Reshaping a nanobody against an ISAs1 family transposase

The target is an ISAs1 family transposase from Allofrancisella inopinata, possibly just one domain of it. The site is a largely helical surface with hydrophobic side chains amid polar and charged ones.

Target sequence: MSTKATASIFHHFEQVSDPRINRKKRHKLIDIFFMTITAVICGANNWVMIEEFCKSKEEWLNNILDLENGIPSHDTFGRVFAALNTQEFIECFNQWMKDI

Starting nanobody: QVQLQESGGGLVQAGGSLKLSCTASGLTLIFHDVGWFRQIARKKREFVASIYYYDGSTNYLDSVKGRFIISRDDAKNTLYLQMNSLKPEDTAVYYCAAVRSGYGPLSLDNAKYWGQGTQVTVSS

Predicted complex (target, then binder):
């Protein structure tokens, strides 16, 4: 996946609603999306693998993201995506795929 | 570890041109909204120009529009400001600045990374 295509994740997914309105947020939603999408494209297929990918690429991620609280746990990824508006996310993903 | 390094400032006569450069290390500019600010006199830092990462669209301070051209070279991880038709009132310290894409448009309030500044002096 090209660098320009990777950077476009921020453009396409910034409108997705954050389901965590009344909860402490250690990680920005857009950062969670970036980490999840890049990990899945590189072959991760579960939340534990996503966490492992992100930890192995932490230096690369820190060059792109401001990860004040490090890499989220697999539980954090799972809880955010379980609460997410799935239709809203899928629509953003489909638009992103058309543009790349 | 993150550094933005400006260069290209100097003394120039009114009507002249200068091209500023800002080279990034420790971050990858294509993932950032980037731009230029300037500080005229002692305490006034103001927005000059920005370039949006996604489509390359630009925004300019009204007083520099048509005279200044912002551009970027992602392969060199470098931001540029071409300054034409310079006026004495453009005299300032010029700073490049960056904020992570997806955190909102670059502004004085949200800029995360700043360069050290380069002096531009325009004599009459």

Numbering runs sequentially along each chain, not by an antibody scheme. Every structure and outcome here is a prediction, with no experiment behind it. Each variant makes swaps in the nanobody and is compared with the parent sequence, the best design so far.

We begin with Tyr53Trp and Gly102Ser. In CDR2, Tyr53 lies against target Ala7 and His11 and hydrogen-bonds to the His11 backbone; in CDR3, Gly102 grazes target Phe10 and Glu14. Computed binding goes down sharply, with no reliable placement. Losing that hydrogen bond may matter, but the swaps cannot be separated.

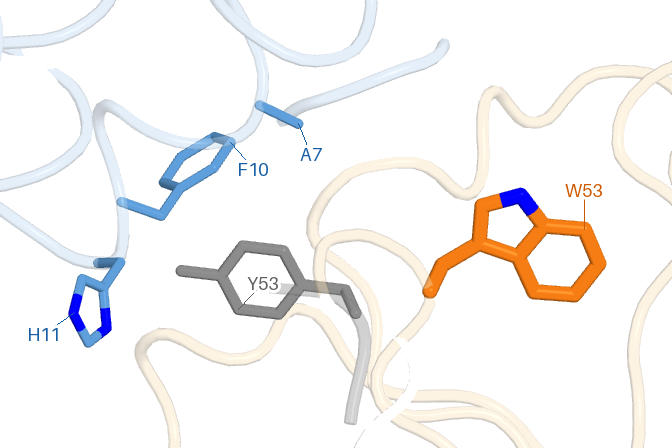
Tyr53Trp overlaid on the parent pose near target Ala7, Phe10 and His11, with the old side chain gray, the new one orange and target residues blue. Each close-up shows one of several predicted models, with close polar atoms joined by dashes; the text goes by what most predictions agree on, which may be fewer bonds.

The next variant pairs Gly102Ser with Ile30Asp, replacing a CDR1 residue that rests on target Thr3 and Lys4. Again computed binding falls steeply. The model finds no convincing pose, so the contacts offer no explanation.

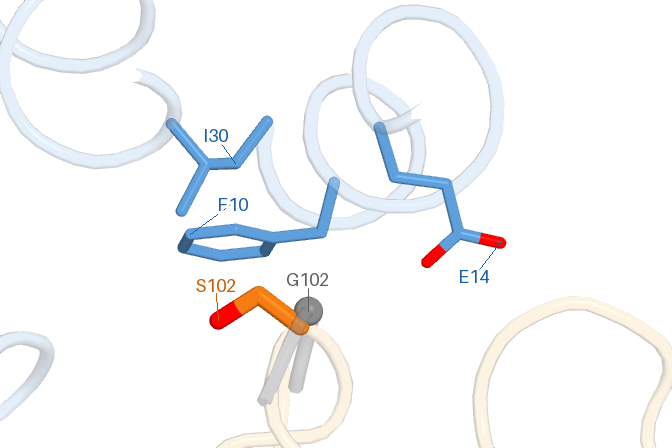
Gly102Ser overlaid on the parent pose near target Phe10, Glu14 and Ile30.

Arg100Val shortens a CDR3 side chain that leans on target Leu65. Computed binding goes down and the placement becomes uncertain. Valine has neither arginine's reach nor a polar group, and this spot may need one or the other.

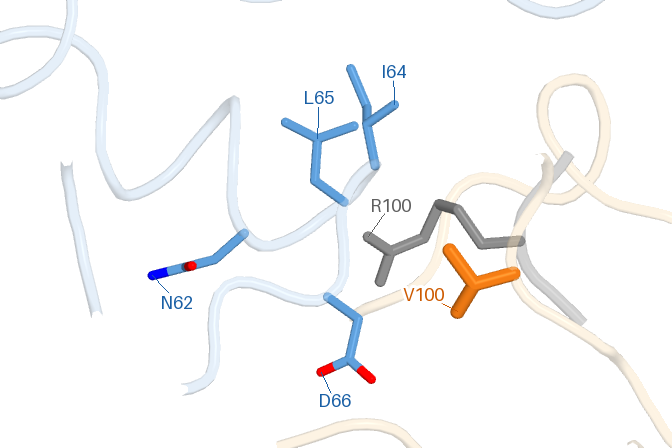
Arg100Val near target Ile64, Leu65 and Asp66.

Arg100Glu and Ser101Asp put acids where the parent touches target Leu65 and Phe10, respectively. The drop in computed binding is large, and no dependable pose remains. Carboxylates plausibly sit badly against hydrophobic residues, especially with target Asp66 nearby.

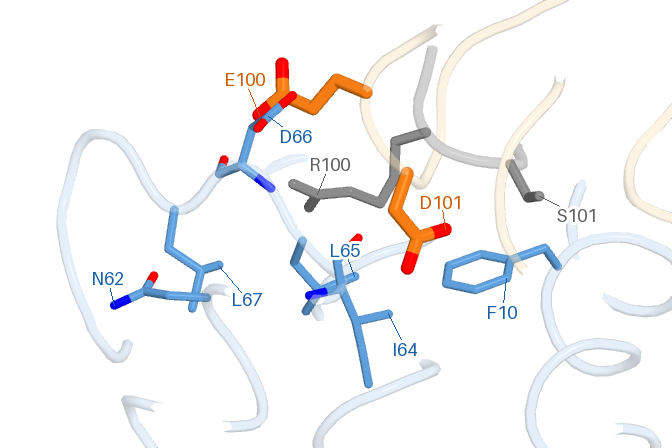
Arg100Glu and Ser101Asp overlaid on the parent pose near target Phe10, Leu65 and Asp66.

Ile30Asp, Arg100Thr and Gly102Ser together alter the contacts with target Thr3 and Lys4, with Leu65, and with Phe10 and Glu14. Computed binding goes up, making this the parent sequence. Thr100 hydrogen-bonds to the backbone of target Ile64, while Ser102 meets target Phe10 and hydrogen-bonds to Lys28 and Asp31. Asp30 has no steady partner. The pose shifts, moving Tyr53 from target His11 to Thr3 and Lys4 and breaking Tyr54's bond to target Asp99. The other two swaps fared badly as a pair, so Arg100Thr makes the difference in this background, perhaps through the hydroxyl that valine lacks.

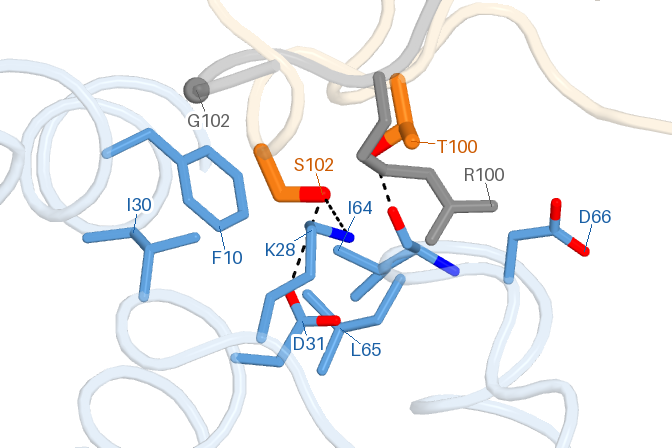
Arg100Thr and Gly102Ser near target Phe10, Lys28, Asp31 and Ile64.

Now come Leu27Tyr and Tyr54His. Leu27 in CDR1 only brushes target Asn63, whereas Tyr54 in CDR2 covers target Ala7, Ser8 and His11, hydrogen-bonding to the last. Computed binding plunges, leaving no trustworthy pose. Histidine may cover that helix less well, or Tyr27 may crowd the edge.

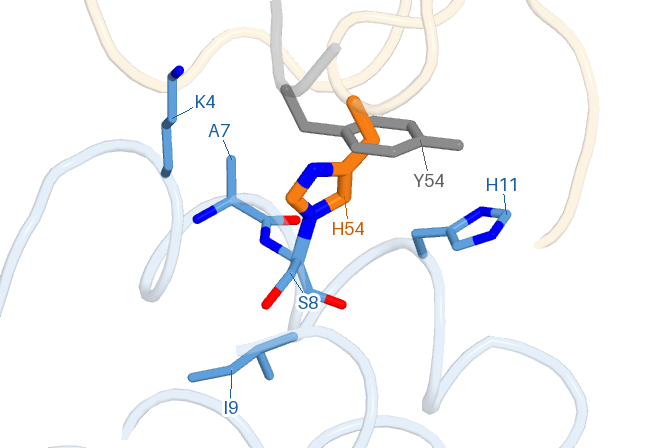
Tyr54His near target Ala7, Ser8 and His11.

Thr28Ile, Phe31Met and Tyr54Thr change that same tyrosine and two CDR1 residues. Thr28 hydrogen-bonds to target Asn63, and Phe31 nestles among target Thr3, Thr6, Ala7, Phe10, Phe34 and Ile64. Computed binding goes far down, without a settled placement. Removing two rings and a hydrogen bond probably costs too much, though no single swap can be blamed.

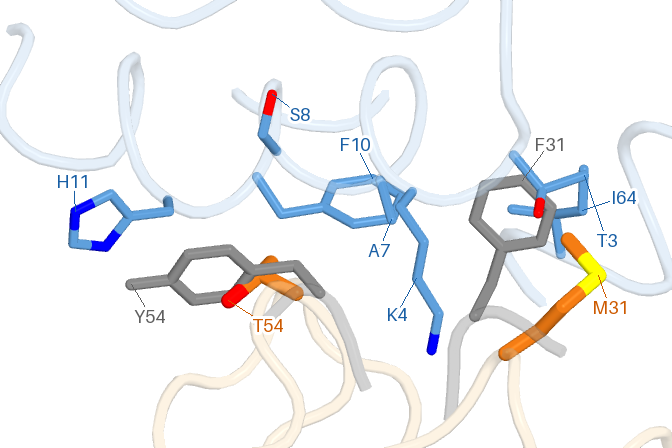
Phe31Met and Tyr54Thr overlaid on the parent pose near target Ala7, Phe10, His11 and Ile64.

Thr100Ala and Ser102Asp replace the hydroxyl-bearing residues bonded to the target's Ile64 backbone and to its Lys28 and Asp31. The result is a steep loss of computed binding and an uncertain pose. Alanine has no side-chain donor, and Asp102 would likely repel target Asp31.

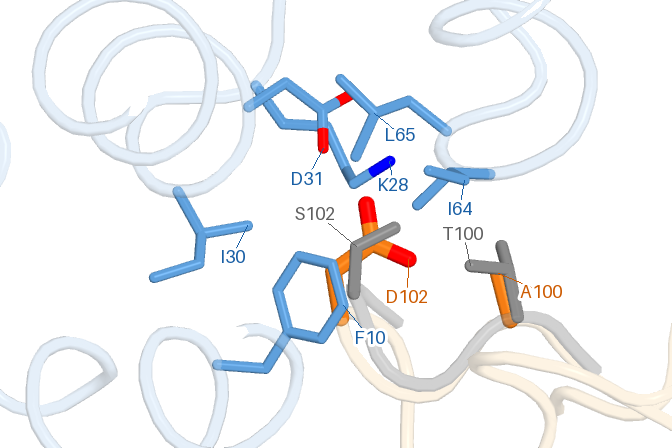
Thr100Ala and Ser102Asp overlaid on the parent pose near target Lys28, Asp31 and Ile64.

Phe31Pro, Thr100Arg and Ser102Arg change those two hydrogen-bonding positions along with the ring beside target Phe10, Phe34 and Ile64. Computed binding drops heavily, and the nanobody cannot be placed with confidence. Proline may distort CDR1, and arginines may be too long for the shifted pose.

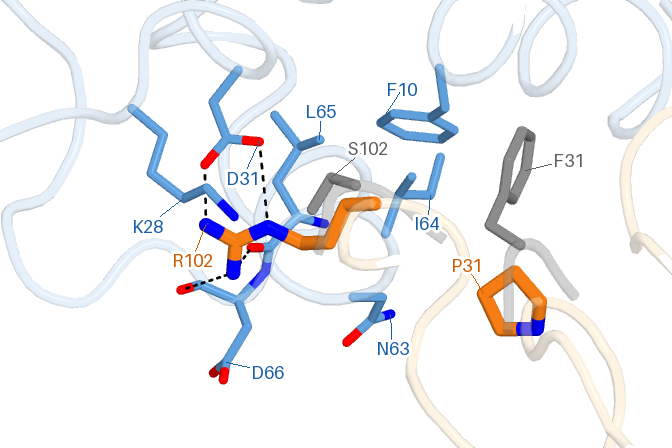
Phe31Pro and Ser102Arg near target Phe10, Lys28, Asp31 and Ile64.

Phe31Val and Ser101Ala trim two side chains that both touch target Phe10. Here too computed binding goes down sharply, with no reliable pose. Valine probably underfills the space the ring occupied, although the alanine may contribute.

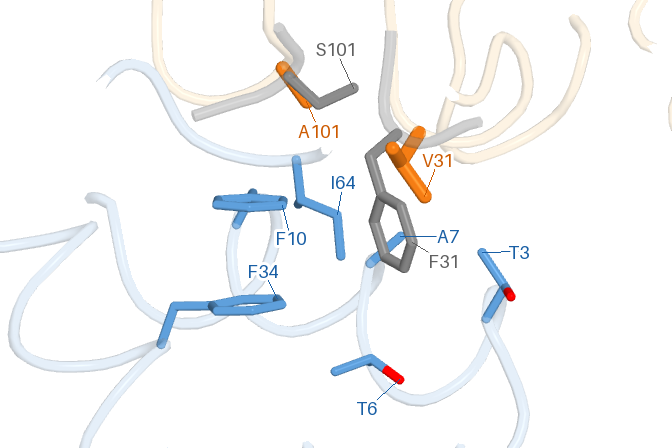
Phe31Val and Ser101Ala near target Ala7, Phe10, Phe34 and Ile64.

Tyr54Trp and Ser101Asn enlarge the residue over target Ala7, Ser8 and His11 and the one against Phe10. Computed binding declines greatly and the placement is doubtful. The indole may fit poorly, or the amide may be too polar for the aromatic surface.

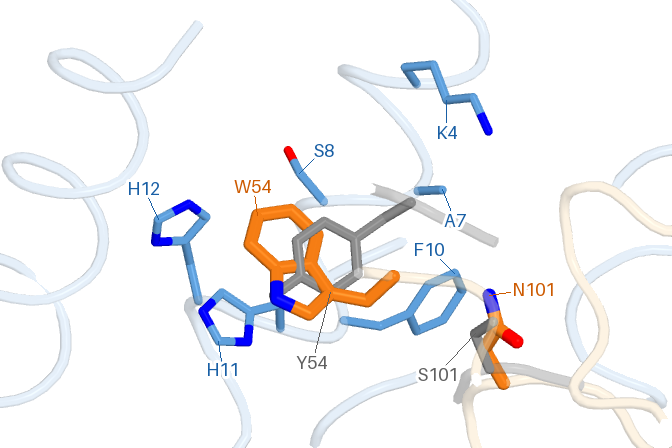
Tyr54Trp and Ser101Asn near target Ala7, Ser8, Phe10 and His11.

His32Phe changes a CDR1 residue that skims target Asn63, and Ser101Leu changes the serine on target Phe10. Computed binding rises, and both swaps enter the parent sequence. Phe32 still only skims Asn63, while Leu101 lies on Phe10, a natural hydrophobic pairing that may explain the gain without being isolated. Elsewhere, Asp30 reaches target Thr3, and Tyr52 and Tyr54 hydrogen-bond to target His11 and Asp99, respectively. Tyr53 loses its bonds to target Thr3 and Lys4, and Tyr54 leaves Ala7.

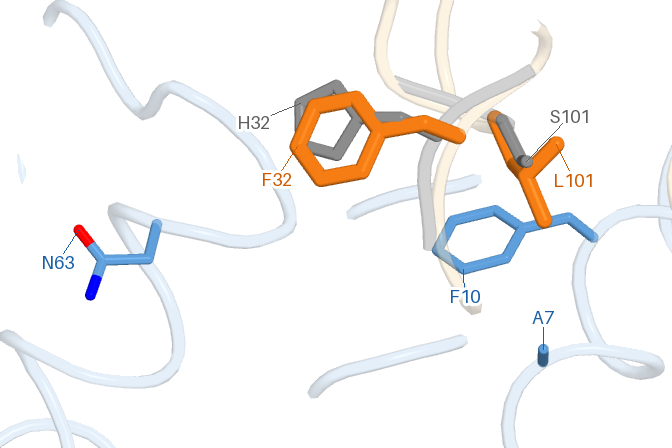
Ser101Leu and His32Phe near target Ala7, Phe10 and Asn63.

Asp30Tyr and Tyr54Arg follow. Asp30 touches target Thr3, and Tyr54 contacts target Ser8, His11 and Asp99. Computed binding goes down. Tyr30 rests on target Thr3 and Lys4, and Arg54 forms a salt bridge with target Glu14, but Tyr52 loses its bond to His11. The new ion pair apparently does not repay the lost packing and hydrogen bonds.

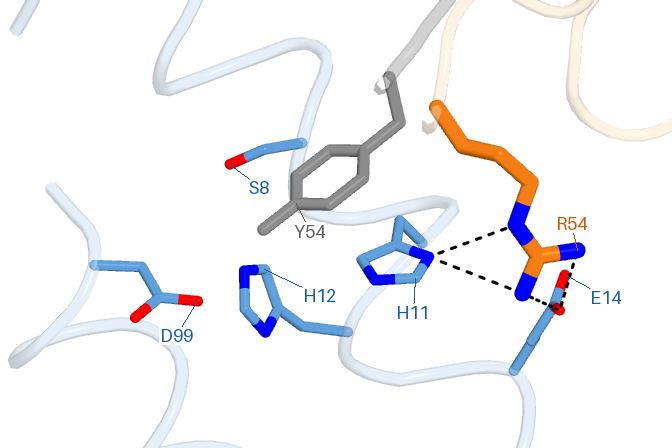
Tyr54Arg near target Ser8, His11, Glu14 and Asp99.

Asp33Ile in CDR1 and Pro105Ser in CDR3 replace residues with no steady target contact. Up goes computed binding, and this becomes the parent sequence. Neither new residue holds the target either, so the effect is presumably indirect, perhaps through loop shape. Tyr54 and Leu101 gain contact with target Ala7, and Tyr103 hydrogen-bonds to target Asp66. Meanwhile Tyr53 leaves Ala7, and Tyr52's bond and Tyr54's packing at target His11 disappear.

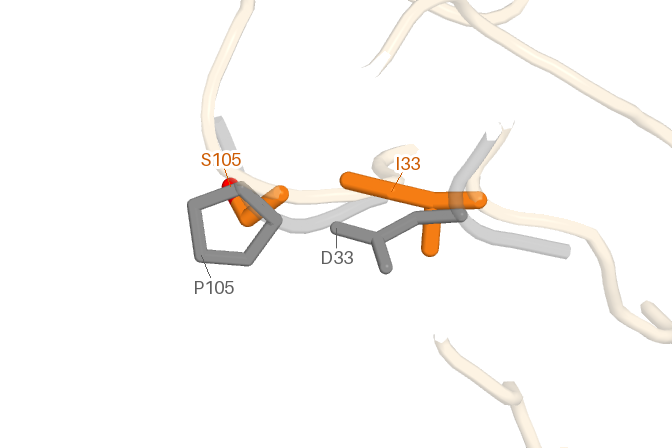
Asp33Ile and Pro105Ser, with no target residue close enough to draw.

Tyr53Trp returns on its own, with Tyr53 now lacking any steady target partner. Computed binding improves, and the swap is kept. Trp53 merely grazes target Lys4, which hardly explains the gain. Unlike in the opening variant, however, there is no hydrogen bond to the target to sacrifice.

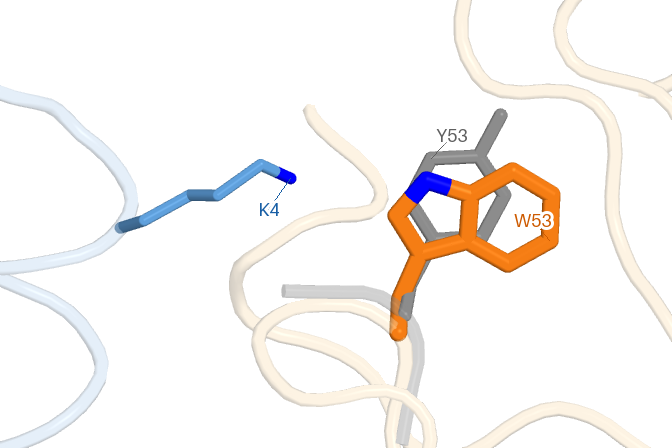
Tyr53Trp near target Lys4.

Leu101Tyr puts a ring in place of the leucine on target Ala7 and Phe10. Computed binding goes down sharply. Tyr101 keeps Phe10 but loses Ala7, suggesting that a long, rigid ring fits less well than a branched side chain.

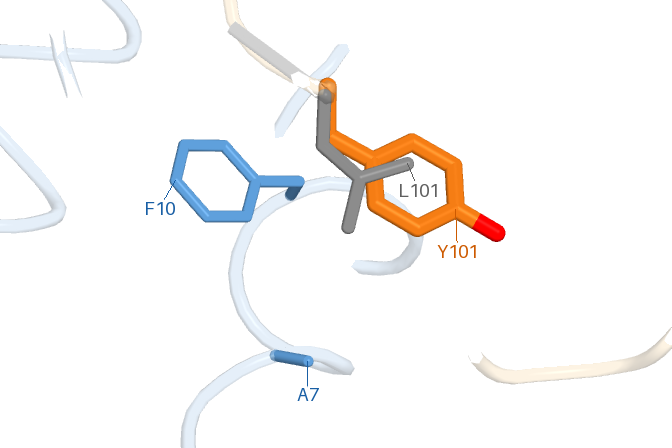
Leu101Tyr near target Ala7 and Phe10.

The best design therefore carries Ile30Asp, His32Phe, Asp33Ile, Tyr53Trp, Arg100Thr, Ser101Leu, Gly102Ser and Pro105Ser. Its computed binding is far above the start, and its modelled interface is confident.

Final nanobody: QVQLQESGGGLVQAGGSLKLSCTASGLTLDFFIVGWFRQIARKKREFVASIYWYDGSTNYLDSVKGRFIISRDDAKNTLYLQMNSLKPEDTAVYYCAAVTLSYGSLSLDNAKYWGQGTQVTVSS

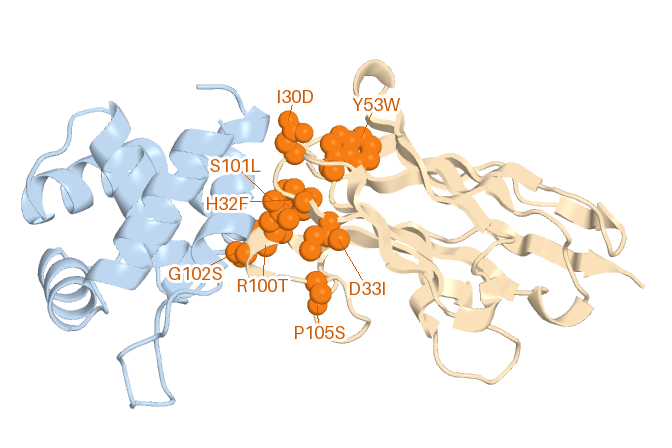
The final complex, with the target pale blue, the nanobody pale orange and side chains that differ from the start as orange spheres.

The predictions favor a hydrophobic center, with nanobody Phe31 among target Ala7, Phe34 and Ile64, Leu101 on target Ala7 and Phe10, and Tyr54 along target Lys4, Ala7 and Ser8. Every variant replacing Phe31 or Tyr54 lowers computed binding, though always alongside other swaps. Beside this center, small hydroxyl-bearing residues are preferred: Thr100 for the target's Ile64 backbone and Ser102 for its Lys28.

At the rim, the final model pairs nanobody Asp30 and framework Asp74 with target Lys4, despite the like charge of nanobody Arg72 nearby. Target Asp66 takes a hydrogen bond from Tyr103 and a salt bridge from Lys112. The predictions argue against shrinking Phe31, putting tyrosine at 101, or introducing charges at 100 to 102 into this interface. They also favor revisiting peripheral positions such as 33, 53 and 105, since a swap's effect can depend on the sequence around it.